# Substitutions at the interface of an antibody Fv and an Immunity protein 45 domain

The starting design is an antibody Fv that sits on a loop-rich surface of its target, an Immunity protein 45 domain-containing protein from Gammaproteobacteria. All structures and binding outcomes described here are computed rather than measured.

Starting design: VH: EVQLVQSGAEVKKPGASVKVSCKASGYTFTKYYIYWVRQAPGQGLEWIGEIYPQDGSANFNEKFKSRATLTVDTSTSTAYLELSSLRSEDTAVYYCARLSENSYWGQGTLVTVSS VL: DIQMTQSPSSLSASVGDRVTITCKASQNVNSMFAWFQQKPGKAPKGLIYSASILFSGVPSRFSGSGSGTDFTLTISSLQPEDFATYYCQQGFGDDYTFGQGTKVEIK

Target: MKLVDCNMDWFPHGTVFRLPGKYPYENLVDFMVYDPAITDRGQGLMVSSGYKAGLILVLLPKESSTKGDLYRHSIEKNWLIKNWSQWVYPECPVSEVYVSEGYNAEPISMALT

The predicted pose of the binder on its target:
């Protein structure tokens, strides 16, 4: 689903944003929400696909959530949309970004299905 | 060591205001929110609001938004809760807290509102 | 407002018992959820934040689970110092709301 159209108000750790990328990324690139473990910052985004997987993209400011310290372990949707170009990836308009709750790993199967 | 030390007990009449202080020490005051919670005698906990000392931005429980003011004085590392238009149901112990991966609480301030 | 309903309202237990307390939210609160402990005459103490993460210094016999609307606090082996009142809280809404509390008493 597109980020701008989704019903999620908050994006917890493990949330994935998939979008058209430009060099040095592949044609589709994923950014994942992670915990930077830094008390004076918001959450982080890392590259989670392709050759650049594991690259820290950005540490978001504390204002990326209006919540106090106890409940700020997610990114607020409206802040992210408004601030996408300044903070995340201006090479892709926020209207072209897709969001998912995370990567789903299929259970290991001991038999062909 | 992290400490939050609150001002002493208050007795007020209905319609008055009260200002409770919460002096912080042992950490960088501007880096963490201060939470305010109250508890009426024999009752549960009730969240009042929270403030970020660096810029003074605050969030309030809607129930208190018209009567509560949260402020800080960064030069003294002190947070303040002011509650106006007091009623008898505002009788409670008022707590400040710093809640992150650690849980630090003030000792509580009893505010008694008697008619 | 998001209402938080704890169950049970009180319980009696013996040292060494496994204790389970539940909290139900009136709507989805994701994992923006915490558990607190309070002893008589004392300030509350944070136990768990983000539904399942222990506050620093909290013993490993405490655990939290759940997301969305249904949350559980478990004490694997009750100790004498664990007799207290326990409160859940959600922080998803604009108004952070507590449950009514669960009193854990000596049997």
């Amino acid at each position: 689903m597109k980020l701008v159209d989704c019903n999620m108000d908050w994006f917890p750790h493990g949330t994935v944003f998939r979008l058209p990328g430009k060099y040095p990324y592949e044609n589709l690139v994923d950014f994942m929400v992670y915990d930077p473990a830094i008390t004076d910052r918001g959450q982080g985004l890392m590259v989670s696909s392709g050759y650049k997987a594991g690259l820290i993209l950005v540490l978001l400011p504390k204002e990326s959530s209006t919540k106090g310290d106890l409940y700020r372990h997610s990114i607020e949707k409206n802040w992210l949309i408004k601030n996408w170009s300044q903070w995340v990836y201006p090479e892709c308009p926020v209207s072209e970004v897709y969001v998912s709750e995370g990567y789903n790993a299929e259970p290991i199967s001991m038999a062909l299905t | 060591e992290v400490q939050l030390v609150q001002s002493g007990a208050e007795v007020k009449k209905p319609g008055a205001s009260v200002k409770v202080s919460c002096k912080a020490s042992g950490y960088t005051f501007t880096k963490y929110y201060i939470y305010w919670v109250r508890q009426a005698p024999g009752q549960g906990l009730e969240w009042i609001g929270e403030i970020y000392p660096q810029d003074g931005s605050a969030n309030f429980n809607e129930k208190f938004k018209s009567r509560a003011t949260l402020t800080v004085d960064t030069s003294t590392s002190t947070a303040y809760l002011e509650l106006s238009s007091l009623r008898s149901e505002d009788t409670a112990v008022y707590y400040c807290a710093r809640l992150s991966e650690n849980s630090y609480w003030g000792q509580g301030t009893l505010v008694t509102v008697s008619s | 407002d998001i209402q938080m309903t704890q169950s049970p309202s009180s319980l009696s237990a013996s040292v060494g018992d496994r204790v389970t307390i539940t909290c139900k939210a009136s709507q989805n609160v994701n994992s923006m959820f915490a558990w607190f402990q309070q002893k008589p005459g004392k300030a509350p103490k944070g136990l768990i934040y983000s539904a399942s993460i222990l506050f620093s210094g909290v013993p490993s016999r405490f655990s939290g689970s759940g997301s969305g609307t249904d949350f559980t606090l478990t004490i694997s082996s009750l100790q004498p110092e664990d007799f207290a009142t326990y409160y859940c809280q959600q922080g998803f809404g604009d108004d952070y709301t507590f449950g009514q509390g669960t009193k854990v008493e000596i049997k």

The prefixes H: and L: mark the binder's heavy and light chains, and unprefixed residues belong to the target. Numbering is sequential along each chain.

Both chains close around the target loop running from T66 to H73. H:Y33, H:Y35 and H:L99 meet the stretch from G68 to L70, while L:M32, L:Q89 and L:Y96 surround Y71 and the CDR-L3 backbone hydrogen-bonds to K67. Beyond this loop, H:Y52 rests against K62, H:Y32 against T39 and L:F92 against W10. Each mutant is built from, and compared with, the best design so far, termed the reference.

## 1. L:F55I

The L:F55I mutant is predicted to bind about as tightly as the reference, which is retained. The CDR-L2 phenylalanine lies against L70, whereas isoleucine makes no lasting contact, suggesting that this interaction contributes little.

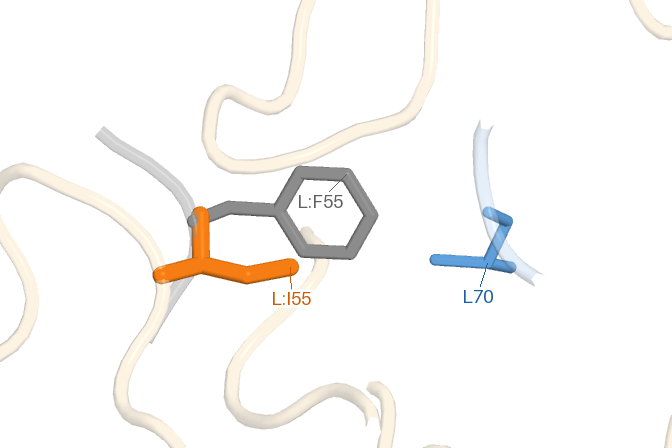
L:F55I beside L70, with the old side chain in gray, the new one in orange and the target in blue. These views use one predicted model apiece and draw its polar contacts as dashes; the description keeps to bonds found in a majority of the models.

## 2. L:N30Q

With L:N30Q, the binder is expected to grip the target better, and this mutant becomes the reference. The CDR-L1 asparagine only grazes W10. Glutamine lies against it and hydrogen-bonds to the backbone of D9 and W10, probably because the extra methylene brings its amide within reach. The H:K31 backbone also gains a hydrogen bond to T39.

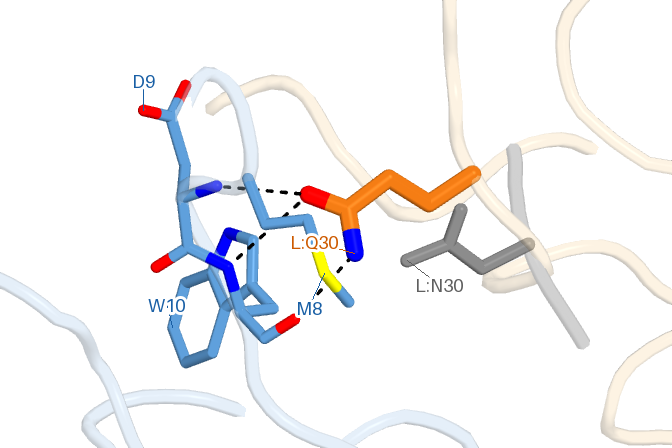
L:N30Q with target residues M8, D9 and W10.

## 3. H:Y33F and L:G91I

In the H:Y33F, L:G91I mutant, predicted recognition is far poorer than in the reference. Phenylalanine lacks the hydroxyl with which H:Y33, in CDR-H1, can bond to K62. Isoleucine may crowd CDR-L3 where the L:G91 backbone binds K67. The complex cannot be modelled reliably, so both explanations remain conjecture.

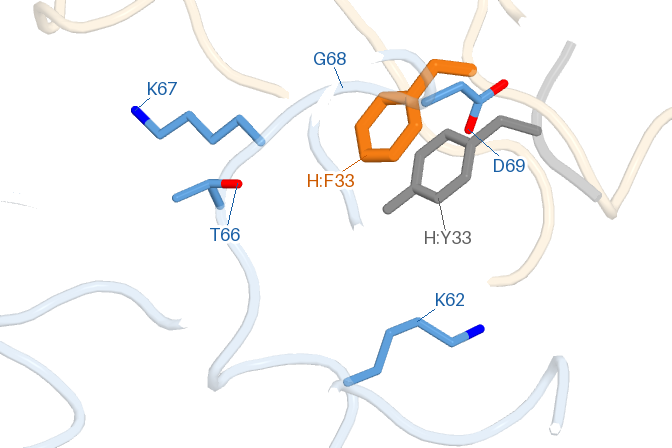
H:Y33F with K62 and the target segment T66 to D69.

## 4. H:Y33L, L:F55G and L:Y96T

Together, H:Y33L, L:F55G and L:Y96T are predicted to loosen binding greatly. They remove the rings that cover K62, G68 and D69 (H:Y33), L70 (L:F55), and K67 and Y71 (L:Y96). No dependable pose emerges, although losing so much aromatic surface is a plausible cause.

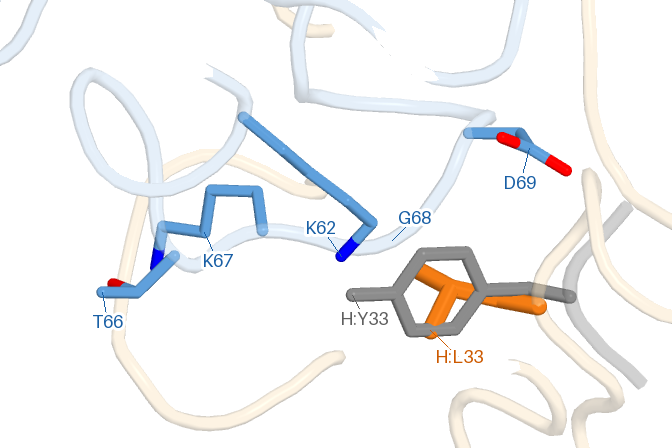
H:Y33L superimposed on the reference pose, with K62 and T66 to D69.

## 5. H:Y52L

With H:Y52L, the modelled grip is much worse. The CDR-H2 tyrosine rests against K62, but leucine meets W10 in a shifted pose, and the H:Y33 backbone loses its bond to D69. A broad ring suits the long aliphatic stem of lysine, and this pairing may help to hold the binder in register.

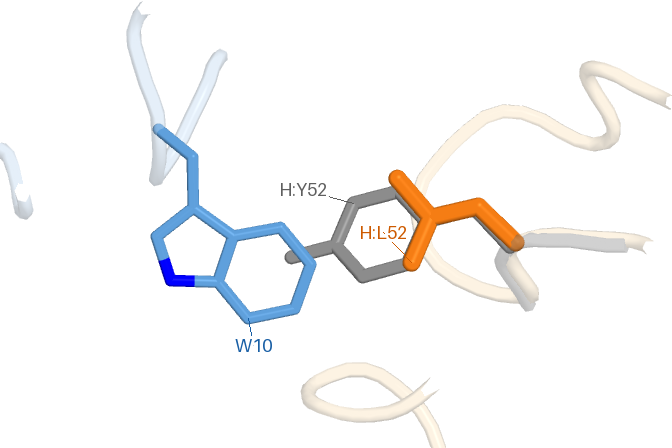
H:Y52L near W10, with the reference binder superimposed on the new pose.

## 6. H:Y52K, L:M32I and L:F33L

In the mutant carrying H:Y52K, L:M32I and L:F33L, computed recognition is poorer. The pose again shifts, and H:K52 lies against W10 instead of K62, whose like charge may repel it. L:I32 keeps the methionine's contact with Y71 but not those with W10 and K67, while L:L33 loses a marginal contact with Y71.

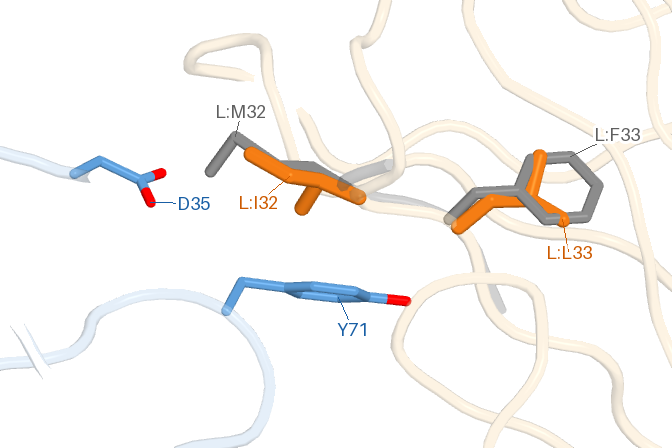
L:M32I and L:F33L with D35 and Y71, the reference binder overlaid on the new pose.

## 7. H:Y33A and L:Y49F

The H:Y33A, L:Y49F mutant is predicted to bind more loosely. The tyrosine's broad contact at H:33 gives way to a main-chain hydrogen bond with G68, and the framework ring at L:49 moves from H73 to L70. The displaced binder also brings H:E50 close to D69, a probably unfavorable meeting of negative charges.

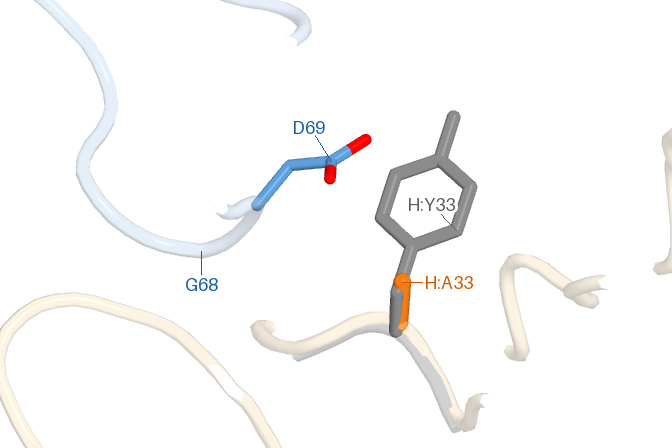
H:Y33A with G68 and D69, the reference binder overlaid on the new pose.

## 8. H:Y32K and H:Y33R

With H:Y32K and H:Y33R, the binder is expected to grip far worse. Flexible cations replace the rings that meet T39, K62, G68 and D69. Lost packing and repulsion from K62 could both contribute, but the pose is too uncertain to assign new contacts.

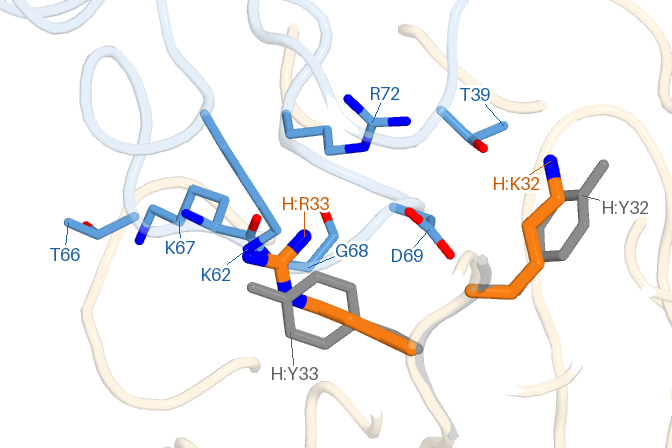
H:Y32K and H:Y33R superimposed on the reference pose, with T39, K62, T66 to D69 and R72.

## 9. H:Y32W and L:Y96G

For H:Y32W with L:Y96G, predicted recognition is much poorer. Tryptophan preserves the contact with T39, whereas glycine gives up those with K67 and Y71. A gap beside the central loop is a likely explanation, although neither substitution is tested alone.

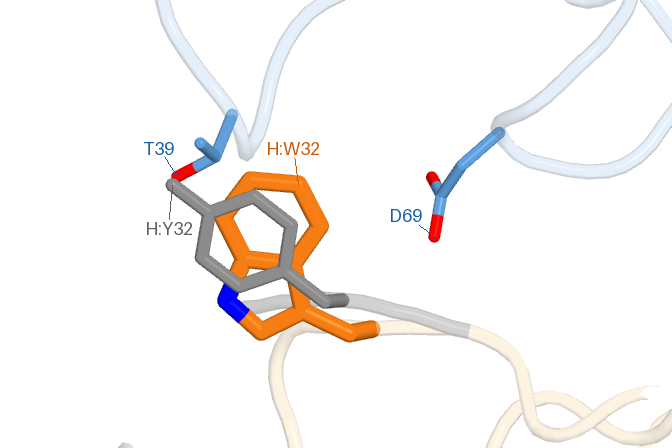
H:Y32W with target residues T39 and D69.

## 10. H:Y33A and L:Y96V

Combining H:Y33A and L:Y96V gives looser computed binding. Alanine again offers only a main-chain bond to G68, and valine, leaving K67, merely brushes Y71 and R72. The binder shifts and H:Y35 parts from L70, suggesting that these smaller side chains cannot keep the loop seated.

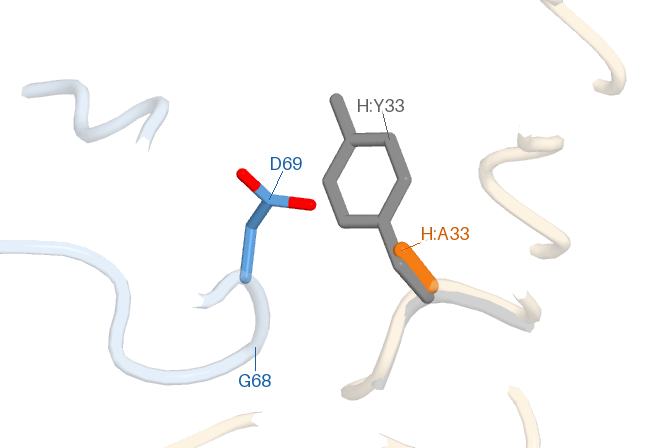
H:Y33A beside G68 and D69, with the reference binder superimposed on the new pose.

## 11. H:Y33F, L:S50T and L:G93N

With H:Y33F, L:S50T and L:G93N, the predicted grip is far worse. H:F33 lies against D69 and R72 but no longer bonds to K62, and L:N93 loses the backbone hydrogen bond to K67. L:T50, like the serine, stays at the margin near H73. Weaker engagement of these lysines may underlie the decline.

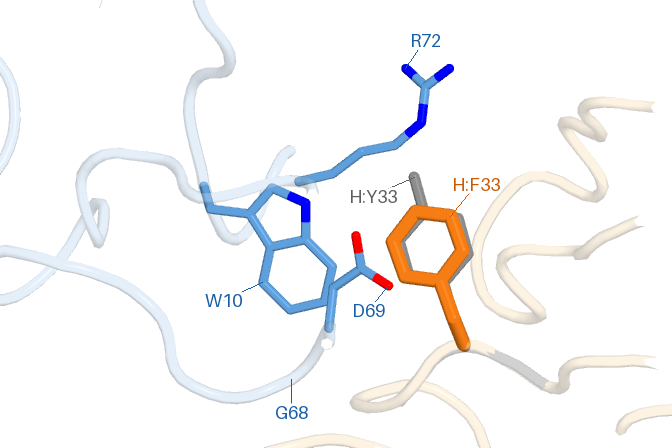
H:Y33F with W10, G68, D69 and R72, the reference binder overlaid on the new pose.

## 12. H:Y32H, L:Q30Y and L:F92Y

In the H:Y32H, L:Q30Y, L:F92Y mutant, modelled recognition is far poorer. H:H32 loses T39, and L:Y30 turns to M8, P12 and E101, abandoning the glutamine's bonds to the D9 and W10 backbone. L:Y92 keeps the phenylalanine's contacts and adds a hydrogen bond to the D9 backbone, apparently too little to compensate.

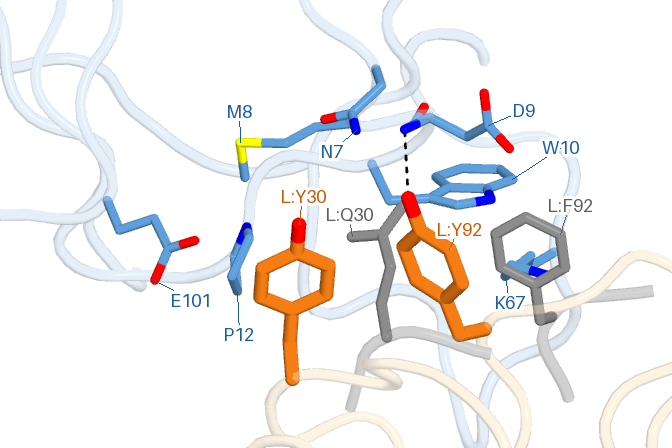
L:Q30Y and L:F92Y with N7 to W10, P12, K67 and E101.

## 13. H:Y33W and L:F92Y

The H:Y33W, L:F92Y mutant is predicted to bind more tightly and becomes the reference. Tryptophan gives up K62 but spreads over K67, G68 and D69, keeping the backbone bond to D69. L:Y92 stays against D9 and W10 and gains a hydrogen bond to D9, whose carboxylate suits a hydroxyl donor. Either substitution, or both, may account for the gain.

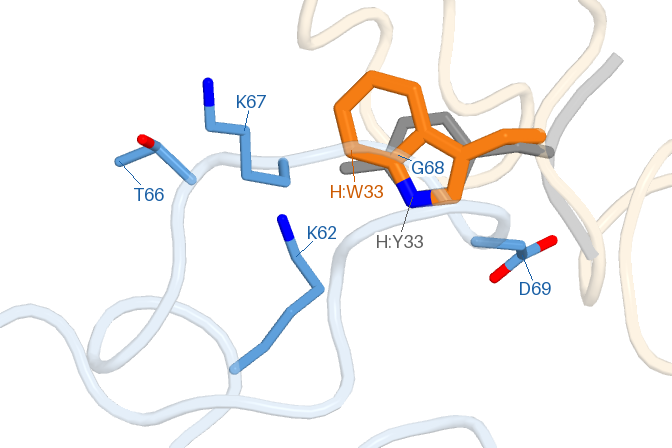
H:Y33W with K62 and the target segment T66 to D69.

## 14. H:S100L, L:Y49H and L:G93E

With H:S100L, L:Y49H and L:G93E, the expected grip is better, and all three pass into the new reference. In CDR-H3, serine scarcely reaches D69, whereas leucine lies against D69 and R72. L:H49 preserves the contact with H73, and L:E93 the backbone bond to K67. Elsewhere, the L:Y92 backbone gains a bond to W10, while H:W33 leaves K67 and H:L99 loses its main-chain bond to L70. The added leucine surface plausibly helps, but its contribution is not isolated.

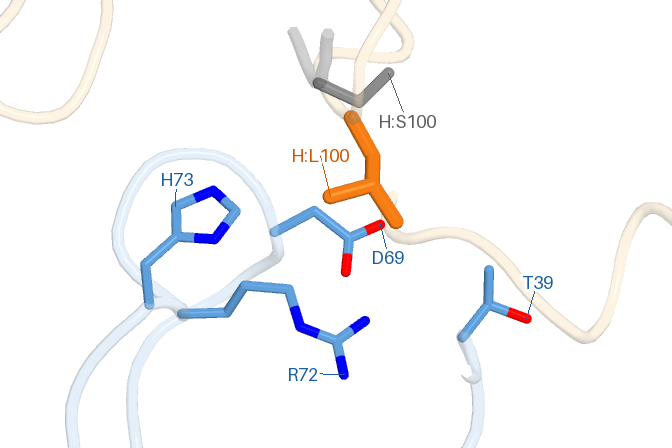
H:S100L with target residues T39, D69, R72 and H73.

## 15. H:Y52H, L:Q89Y and L:Y92L

For H:Y52H, L:Q89Y and L:Y92L together, computed recognition is much poorer. The original side chains engage K62, Y71, and D9 with W10, respectively. Tyrosine may be too bulky where L:Q89 bonds to Y71, and leucine has no hydroxyl for D9, but without a trustworthy pose the cause is unresolved.

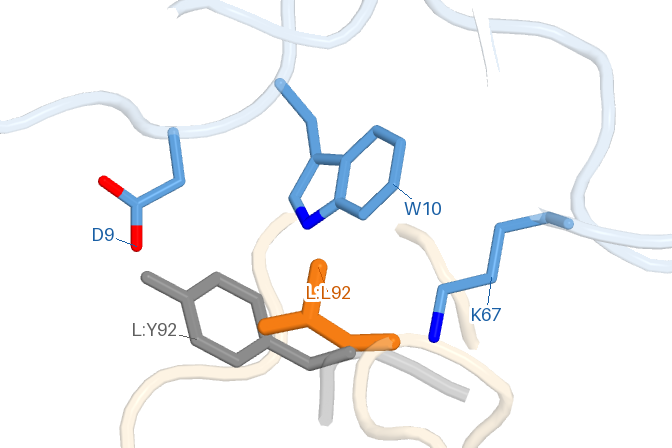
L:Y92L superimposed on the reference pose, with D9, W10 and K67.

## 16. L:Q30K

The L:Q30K mutant is predicted to bind far more loosely. Lysine still touches M8 and forms a salt bridge with E101, but forfeits the W10 contact and the bonds to the D9 and W10 backbone. The reference's salt bridge between H:D55 and K62 also disappears, as do the contacts of H:L100 with R72 and L:H49 with H73. The new charge pair seems a poor exchange for a well-placed amide.

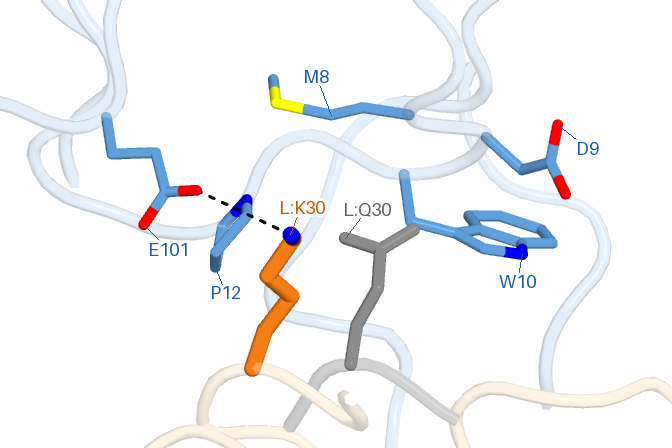
L:Q30K with M8, D9, W10, P12 and E101.

## 17. H:Y35M and L:F55I

With H:Y35M and L:F55I, the modelled grip is far worse. Both original rings lie against L70, and neither replacement holds a stable target contact, although L:F36 now reaches that leucine. Since L:F55I alone is about neutral in the starting design, the penalty probably reflects the loss of H:Y35 or of both rings together.

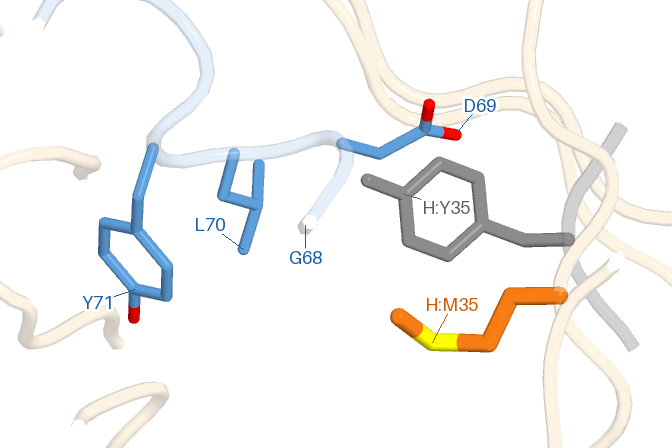
H:Y35M with the target segment G68 to Y71.

## 18. H:L100D, L:M32K and L:H49Y

In the H:L100D, L:M32K, L:H49Y mutant, predicted recognition is far poorer. H:D100 leaves R72 and lies against G68 and the like-charged D69. L:K32 trades W10, K67 and Y71 for a salt bridge with D35, and L:Y49 meets L70 instead of H73. The shifted pose also places H:E50 near D69, though paired with R72. Introducing charge at formerly nonpolar positions may drive this rearrangement.

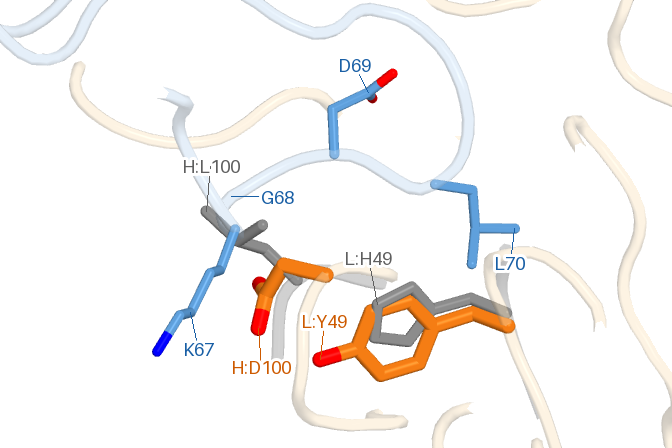
H:L100D and L:H49Y with K67 to L70, the reference binder overlaid on the new pose.

## The final design and the preferences of the target

The best design is mutant 14, which carries H:Y33W, H:S100L, L:N30Q, L:Y49H, L:F92Y and L:G93E. It is predicted to bind far better than the starting design, and its interface is modelled with confidence.

Final design: VH: EVQLVQSGAEVKKPGASVKVSCKASGYTFTKYWIYWVRQAPGQGLEWIGEIYPQDGSANFNEKFKSRATLTVDTSTSTAYLELSSLRSEDTAVYYCARLLENSYWGQGTLVTVSS VL: DIQMTQSPSSLSASVGDRVTITCKASQNVQSMFAWFQQKPGKAPKGLIHSASILFSGVPSRFSGSGSGTDFTLTISSLQPEDFATYYCQQGYEDDYTFGQGTKVEIK

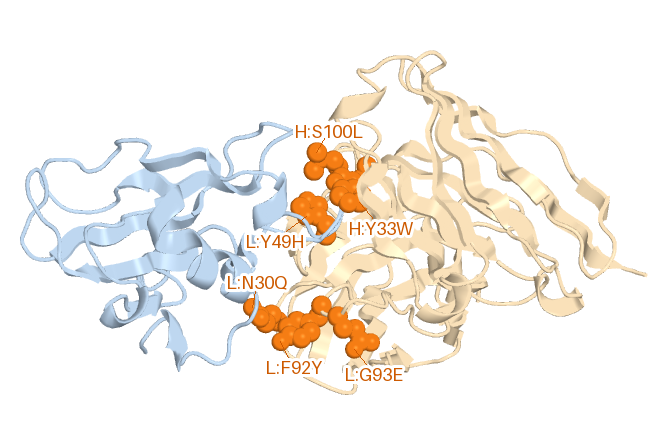
The final complex, with the target in pale blue, the binder in pale orange and side chains that differ from the start as orange spheres.

The predictions favor a largely aromatic enclosure for the central target loop: tryptophan at H:33 over G68 and D69, tyrosine at H:35 against L70, and tyrosine at L:96 against K67 and Y71. Nonpolar H:L100 and L:M32 extend this surface, while L:Q89 hydrogen-bonds to Y71 and the CDR-L3 backbone to K67. These preferences rest on combined substitutions, as does the choice of tyrosine at L:92 beside D9.

Single substitutions give clearer evidence at the flanks, favoring glutamine at L:30 to reach the D9 and W10 backbone and tyrosine at H:52 against K62. L:55 tolerates isoleucine when changed alone. The predictions disfavor shrinking the central aromatic residues, placing like charges near D69 or K62, and exchanging established packing and hydrogen bonds for a new salt bridge.